Designing an antibody Fv against a cold shock domain

How can an antibody grip a small surface that mixes aromatic rings, hydrogen-bonding groups and charges of both signs? That is the problem posed by this site on a cold shock domain-containing protein from Gammaproteobacteria. All structures and shifts in binding described here are computed, not measured.

Target sequence: MQRGDEYQPSDNLGGGEKTGSISDMVYSKGYGFIYSPGFDDNIFFHASGVEDNLFNDLHEGMDVCFSVERGNRGLVATGVKKV

Starting binder: VH: QVQLVQSGAEVRKPGASVKVSCKASGDTFSKSDFSWVRQAPGQGLEWMGSIYTFIGLIAYAQKFQGRVTITADESTSTAYMELSSLRSEDTAIYYCARSTFRESDFESWGKGTLVTVSS VL: DIQMTQSPSTLSASIGDRVTITCRASEGIKDELAWYQQKPGKAPKLLIYKGSKLDSGAPSRFSGSGSGTDFTLTISSLQPDDFATYYCQQEWLLRSTFGGGTKLEIK

This is the structural model for those sequences.
């Protein structure tokens, strides 16, 4: 009857902290994207998913660590912080 | 090239509502953000709100909060703006404008829809 | 909302003049500012985005400079086609505002 979970790619969503580099910053709209080798597409993150309210201090090319979650429109990075 | 085709001119009495449409031609609707900007006769440009279809959010200018509703229908590639509780000072040309999800600039504009509010 | 203070509101100039128009944001917006030209009865037309990048449809005599809070639009040598109203526009964290506009008139 009730399925416990929807399909999730285990290696991309499981496990702990991921690492990557910021590929794009869209400061005007309050979001950005992260390139990480384990993922087919760059991973969206919103300013609210950046630790310590430091979104405006992030820039393209910066190395970051993060967690991945399933959001309404696909994968979302959270707990984003500079390494 | 993206073209924005807006609905025709409207006349309304004070207290009524008006809904203006903006149909985008082209195949980039889901990667486009749509903004509504009005201009009263002889006045400057005034941002009313935007629908950020890429992230699924809507923002409204504080002045219009509670009176404006912005929606979109991806199946028809059409954005909508509805303004309620109309007053004579709402007489203006209402533009829709498009930006890409990566940029803040309004690179494409509709021709505008004149809304006249008069007794 | 971030306030945009655009000056001057009206500017009279002659063909060939160098013209500058300024906008000041009430808060820092990095380079997230655009400039538009509008002629009577027409929709606005994008000239400059990201503070300083020239739109492909804009003449090279237009340039933009500034970042943070203070921004400038420059026309290096004014042409007859440039008599119009100019607006700056910012977008920051999903909210946008326009400057009050500058009407550029022939002297």
């Amino acid at each position: 009857m009730q399925r416990g979970d929807e399909y999730q790619p285990s290696d991309n969503l499981g496990g702990g902290e991921k690492t990557g580099s910021i590929s794009d910053m869209v400061y005007s709209k309050g979001y950005g994207f992260i390139y990480s080798p384990g993922f087919d597409d760059n991973i969206f993150f919103h300013a609210s998913g950046v630790e310590d309210n430091l979104f405006n201090d992030l820039h393209e090319g910066m190395d970051v660590c993060f967690s991945v979650e399933r959001g309404n429109r696909g994968l979302v990075a959270t707990g984003v912080k500079k390494v | 090239q993206v073209q924005l085709v807006q609905s025709g001119a409207e006349v309304r009495k004070p207290g009524a509502s008006v809904k203006v449409s903006c149909k985008a031609s082209g195949d980039t609707f889901s990667k486009s953000d749509f903004s509504w900007v009005r201009q009263a006769p002889g006045q400057g440009l005034e941002w009313m709100g935007s629908i950020y279809t890429f992230i699924g959010l809507i923002a409204y200018a504080q002045k219009f909060q509670g009176r404006v509703t912005i929606t979109a229908d991806e199946s028809t590639s059409t954005a909508y703006m509805e303004l309620s509780s109309l007053r004579s000072e709402d007489t203006a040309i209402y533009y829709c404008a498009r930006s890409t999800f990566r940029e803040s600039d309004f690179e494409s504009w509709g021709k505008g829809t004149l809304v006249t509010v008069s007794s | 909302d971030i306030q945009m203070t655009q000056s001057p509101s009206t500017l009279s100039a002659s063909i060939g003049d160098r013209v500058t128009i300024t906008c000041r944001a009430s808060e820092g917006i990095k380079d997230e500012l655009a400039w538009y030209q509008q002629k009577p009865g027409k929709a606005p037309k994008l000239l400059i985005y990201k503070g300083s990048k020239l739109d492909s449809g804009a003449p090279s005599r237009f340039s933009g400079s500034g970042s943070g809070t203070d921004f400038t639009l420059t026309i290096s040598s004014l042409q007859p086609d440039d008599f119009a109203t100019y607006y700056c526009q910012q977008e920051w964290l999903l909210r946008s505002t326009f400057g009050g506009g500058t009407k550029l008139e022939i002297k």

Binder residues carry H: for the heavy chain or L: for the light, numbered sequentially along each. Target residues have no prefix. The starting binder is the first lead.

1. H:F101 contacts Y31 and F33, L:E32 meets Y27 and S28, and L:L94 meets S28 and K29. Would you expect H:F101->T, L:E32->R and L:L94->Y to loosen the binder's hold? Yes, the predicted hold loosens. No reliable binding arrangement emerges, and the smaller side chain, reversed charge and added bulk cannot be judged separately.

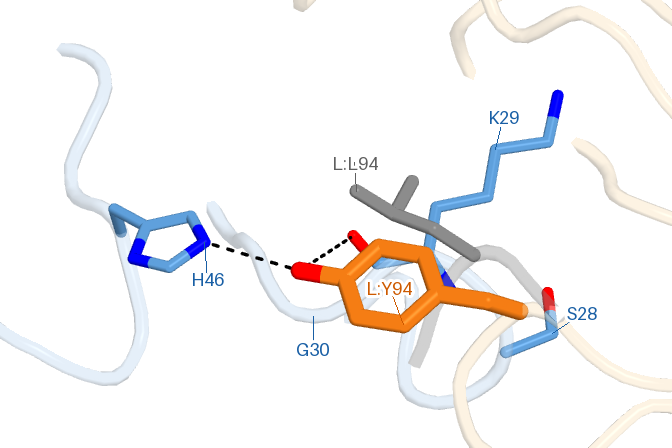
L:L94->Y beside target S28, K29, G30 and H46, with the old side chain gray, the new orange and target residues blue. Each close-up shows one of several predicted models, with close polar atoms joined by dashes; only those that persist from model to model count as bonds in the text.

2. H:R102 forms a salt bridge with D24. How does H:R102->P alter recognition of the target? Predicted recognition worsens, and the binder's placement becomes uncertain. Proline cannot pair with the carboxylate and may also distort the loop.

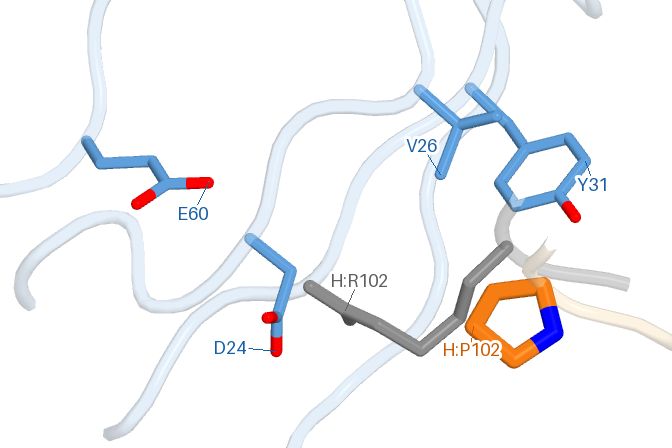
H:R102->P with target D24, V26, Y31 and E60.

3. H:D33 pairs with K29, H:F54 lies against Y31, F33 and F44, and L:L94 meets S28 and K29. Would one anticipate weaker binding from H:D33->T, H:F54->T and L:L94->I? Yes, weaker binding is predicted. The new contacts are unclear, but giving up both a salt bridge and aromatic packing is a plausible cause.

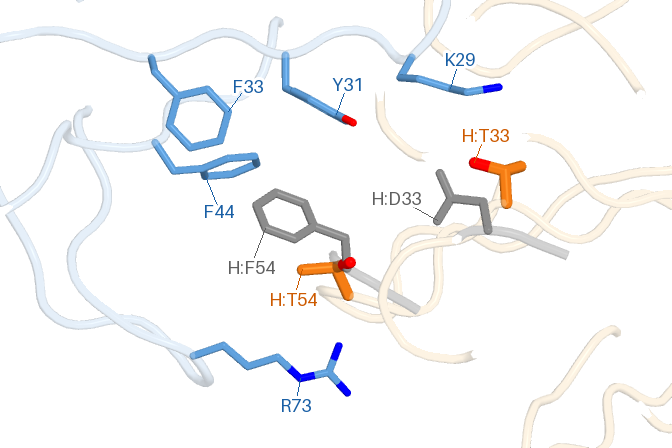
H:F54->T and H:D33->T with target K29, Y31, F33, F44 and R73.

4. H:S30 grazes R73, the H:E103 backbone bonds to K29, and L:K30 contacts Y27 and N56. Do H:S30->I, H:E103->T and L:K30->F make the association less stable? No, modelled stability is about the same, and the changes are not kept. Threonine retains the backbone bond, while phenylalanine keeps the packing without the hydrogen bond to N56. Gains elsewhere, including an L:K50 salt bridge to E60, may offset the losses.

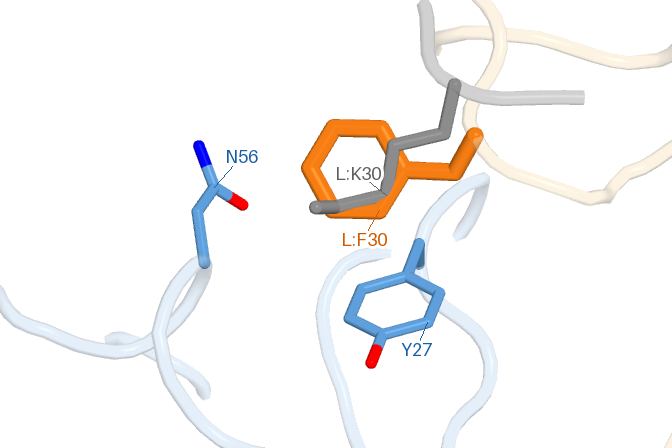
L:K30->F with target Y27 and N56.

5. H:S30 only brushes R73. What happens to binding with H:S30->L alone? It is predicted to stay put, so serine remains. Leucine hardly reaches R73 either, suggesting that a hydrophobic side chain has little to bury here.

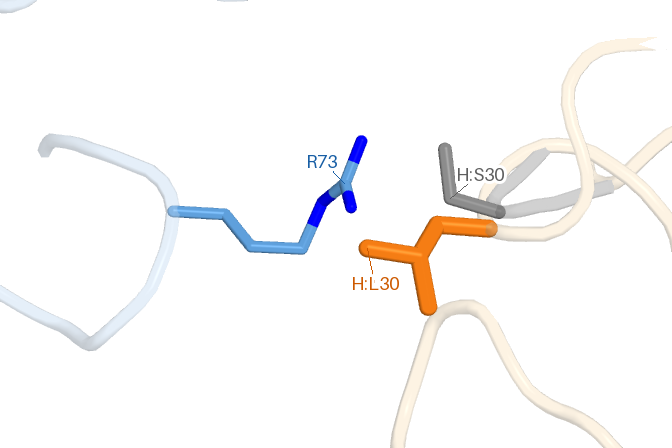
H:S30->L near target R73, with the old binder laid onto the new pose.

6. H:G56 also makes glancing contact with R73. Would you expect H:G56->Y to loosen the hold? No, the computed hold is essentially unchanged, and glycine stays. Tyrosine rests against R73 and hydrogen-bonds to it, so the contacts do not explain the lack of gain.

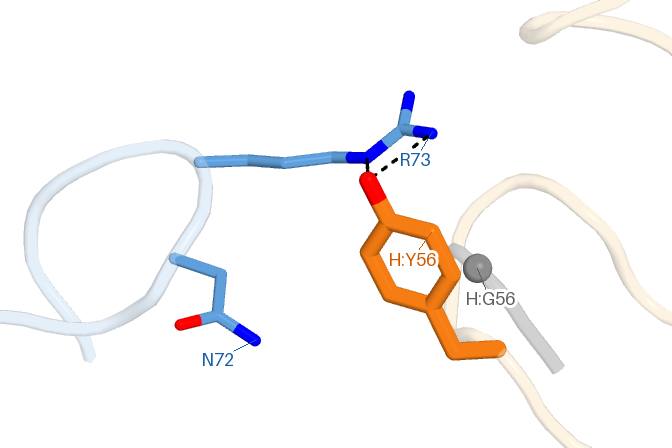
H:G56->Y with target N72 and R73.

7. H:F101 contacts Y31 and F33, H:S104 grazes S28, and L:L94 meets S28 and K29. How do H:F101->M, H:S104->L and L:L94->R alter recognition? It worsens in the prediction, which yields no dependable structure. Arginine near the positive K29 may be unfavorable, though no change is isolated.

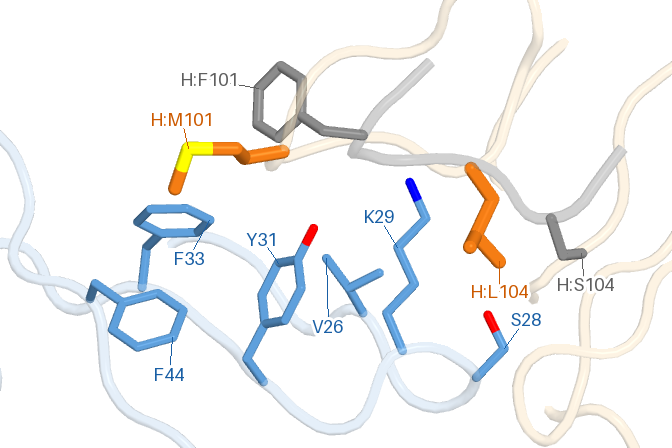
H:F101->M and H:S104->L with target V26, S28, K29, Y31, F33 and F44.

8. H:Y52 lies against K29, L:E32 meets Y27 and S28, and L:L94 meets S28 and K29. Should H:Y52->R, L:E32->D and L:L94->I give weaker binding than the current lead? Yes, weaker binding is expected. The geometry is unresolved, but replacing a ring beside K29 with a like charge could contribute.

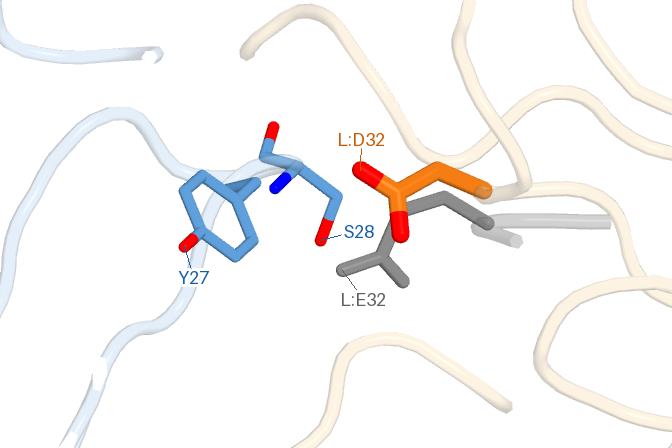
L:E32->D with target Y27 and S28.

9. H:Y52 rests against K29, while L:S96 has no steady target contact. Do H:Y52->F and L:S96->F destabilize the association? No, it is predicted to become more stable, and this design becomes the current lead. H:F52 still meets K29, and L:F96 now presses against S28. H:S104 and L:W92 gain hydrogen bonds to S28 and L:K50 pairs with E60, while H:T53 and L:E32 lose hydrogen bonds. A closer fit around S28 may explain the gain.

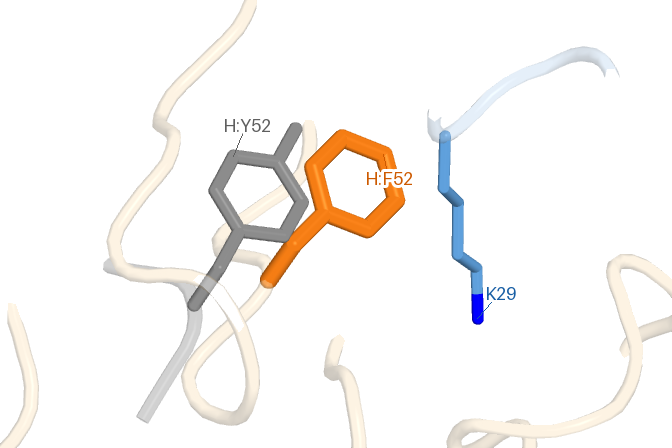
H:Y52->F with target K29.

10. H:S99 hydrogen-bonds to K29, and L:L94 now only skims S28. What happens to binding with H:S99->D and L:L94->I? Predicted binding goes down, although aspartate forms a salt bridge with K29 and isoleucine still skims S28. Since H:D33 already pairs with that lysine, a second carboxylate may cost more to strip of water than it repays; isoleucine could also be responsible.

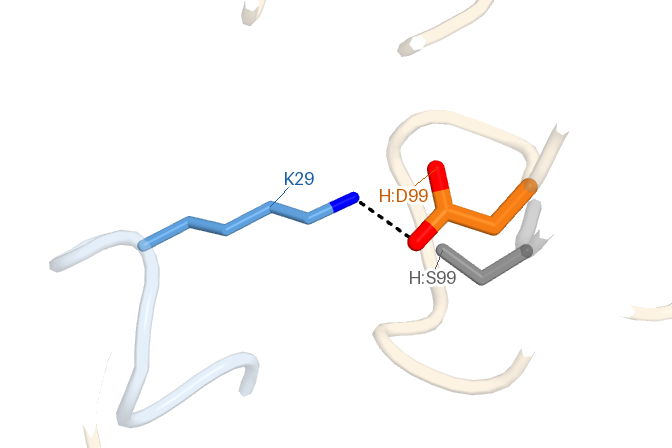
H:S99->D with target K29.

11. H:D33 pairs with K29, H:F54 covers Y31, F33 and F44, and L:L94 grazes S28. Would you expect H:D33->H, H:F54->R and L:L94->F to loosen the hold? Yes, the modelled hold loosens greatly, with no trustworthy placement. Removing the lysine's acidic partner while putting a charge on the aromatic patch probably disrupts both regions.

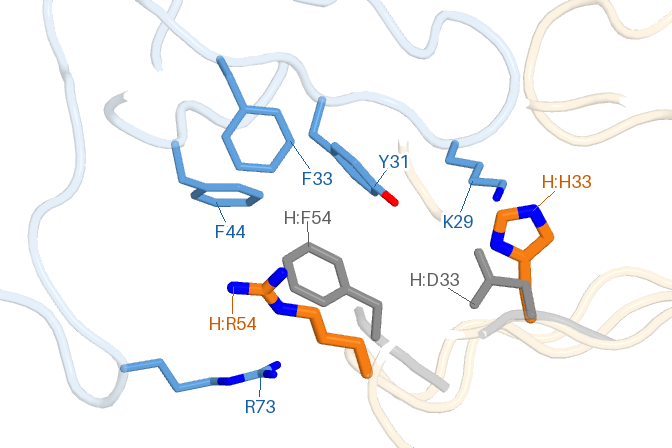
H:F54->R and H:D33->H laid onto the earlier design's pose, with target K29, Y31, F33, F44 and R73.

12. H:F52 meets K29, H:F101 contacts Y31 and F33, and H:R102 pairs with D24 while touching F33. How do H:F52->G, H:F101->L and H:R102->G alter recognition? Predicted recognition worsens sharply, and new contacts cannot be assigned. The glycines remove packing surface and a charge, and probably make the loops floppier.

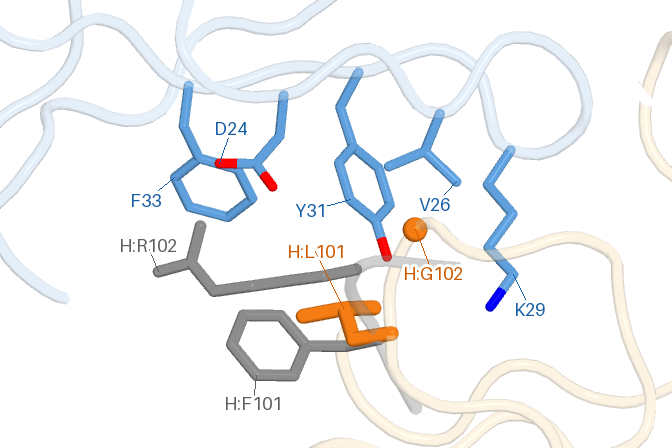
H:R102->G and H:F101->L laid onto the earlier design's pose, with target D24, V26, K29, Y31 and F33.

13. H:F101 contacts Y31 and F33, H:R102 contacts D24 and F33, and the H:E103 backbone bonds to K29. Would one anticipate weaker binding from H:F101->P, H:R102->K and H:E103->S? No, better binding is predicted, making this the current lead. The backbone bonds to Y31 and K29 survive, and lysine lies along D24 and F33 without a salt bridge. Neither the old ring nor that bridge seems essential, though the contacts do not explain the improvement.

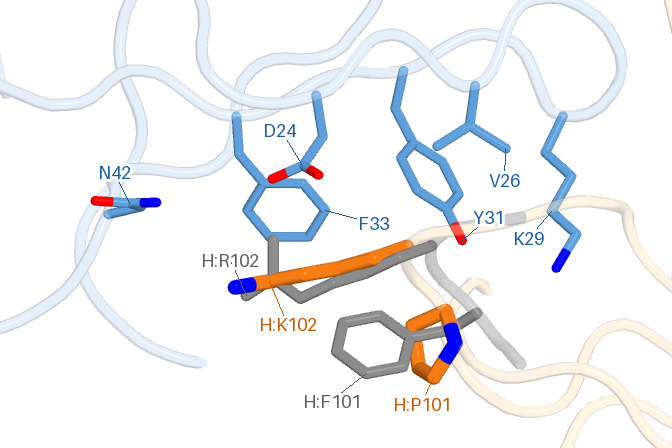
H:R102->K and H:F101->P with target D24, V26, K29, Y31, F33 and N42.

14. The H:P101 backbone bonds to Y31, while L:W92 lies against Y27 and N56 and bonds to S28 backbone to backbone. Do H:P101->Y and L:W92->I make the association less stable? Yes, computed stability falls. Tyrosine adds contact with F33, but isoleucine merely brushes S28, and H:I55 leaves F44. Losing tryptophan's broad surface is the likelier cause.

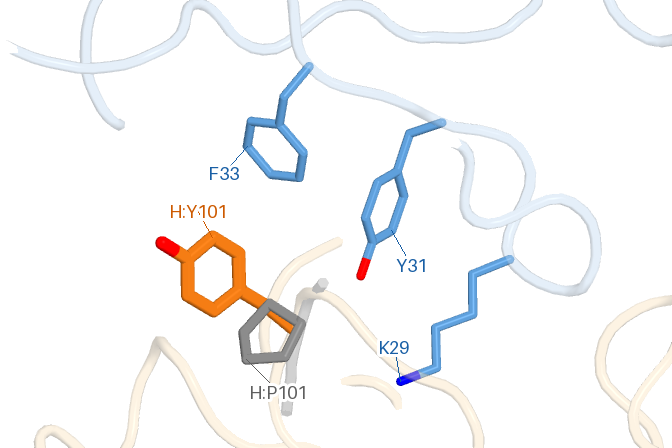
H:P101->Y with target K29, Y31 and F33.

15. L:L93 scarcely contacts S28. What happens to binding with L:L93->E? It is predicted to go up, and the change joins the current lead. Glutamate touches S28 just as lightly, so direct contacts do not account for the gain.

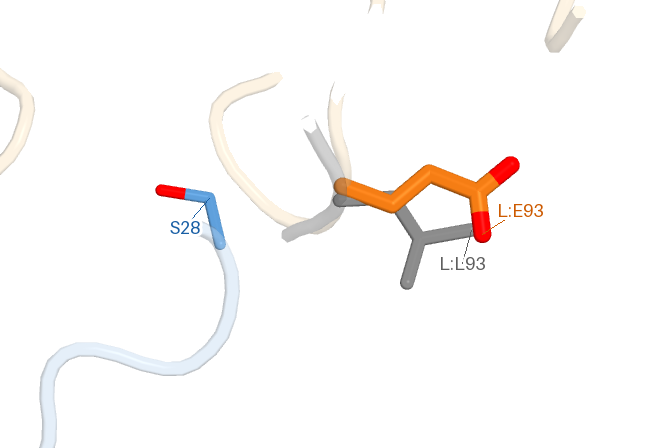
L:L93->E with target S28.

16. H:T100, H:P101 and L:E91 bond through their backbones to K29, Y31 and S28, respectively. Would you expect H:T100->H, H:P101->Y and L:E91->Y to loosen the hold? No, the predicted hold tightens, and all three are kept. Those bonds persist and H:Y101 reaches F33, although L:K50 loses a hydrogen bond to M25. The added aromatic contact may help, but the same tyrosine appears in design 14, so the accompanying changes evidently matter.

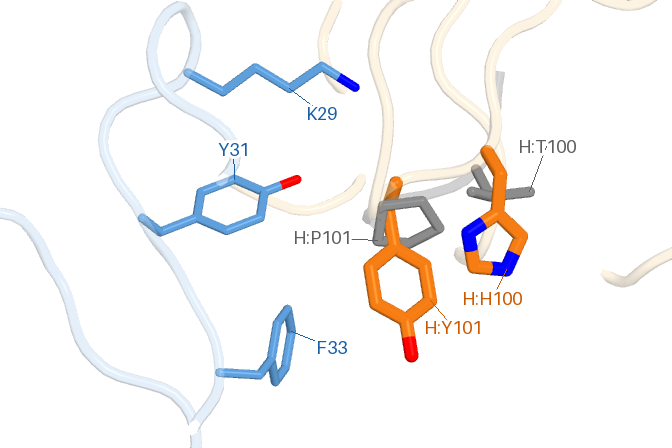
H:P101->Y and H:T100->H with target K29, Y31 and F33.

Design 16 is the best overall, with a confidently modelled interface and far better predicted binding than the start. It carries H:Y52->F, H:T100->H, H:F101->Y, H:R102->K, H:E103->S, L:E91->Y, L:L93->E and L:S96->F.

Final binder: VH: QVQLVQSGAEVRKPGASVKVSCKASGDTFSKSDFSWVRQAPGQGLEWMGSIFTFIGLIAYAQKFQGRVTITADESTSTAYMELSSLRSEDTAIYYCARSHYKSSDFESWGKGTLVTVSS VL: DIQMTQSPSTLSASIGDRVTITCRASEGIKDELAWYQQKPGKAPKLLIYKGSKLDSGAPSRFSGSGSGTDFTLTISSLQPDDFATYYCQQYWELRFTFGGGTKLEIK

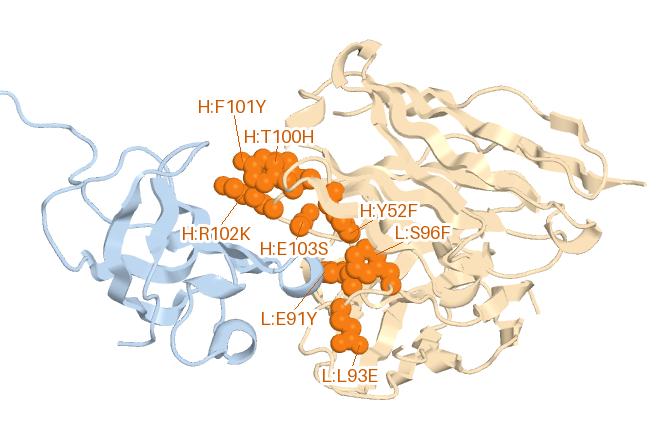
The final complex, with the target pale blue, the binder pale orange and side chains that differ from the start as orange spheres.

What does this target want from a binder? The predictions favor surrounding S28 and K29. K29 takes an acid at H:33, a ring at H:52 and backbone bonds from H:100 and H:103. S28 takes a small hydroxyl at H:104, a ring at L:96 and backbone bonds from L:91 and L:92. The target's aromatic surfaces suit large hydrophobic partners, with H:F54 over Y31, F33 and F44, H:I55 beside Y31, and L:W92 against Y27. A long, positive side chain at H:102 fits near D24, while H:101 can keep its backbone bond to Y31 as either an aromatic residue or proline. Glutamate is favored at L:93 for reasons that remain unclear.

The predictions argue against proline at H:102 and show no benefit from extra bulk near R73. More tentatively, because these changes come in combinations, they disfavor removing the acid at H:33, stripping the rings from H:52, H:54 or L:92, adding an acid at H:99, and replacing L:L94.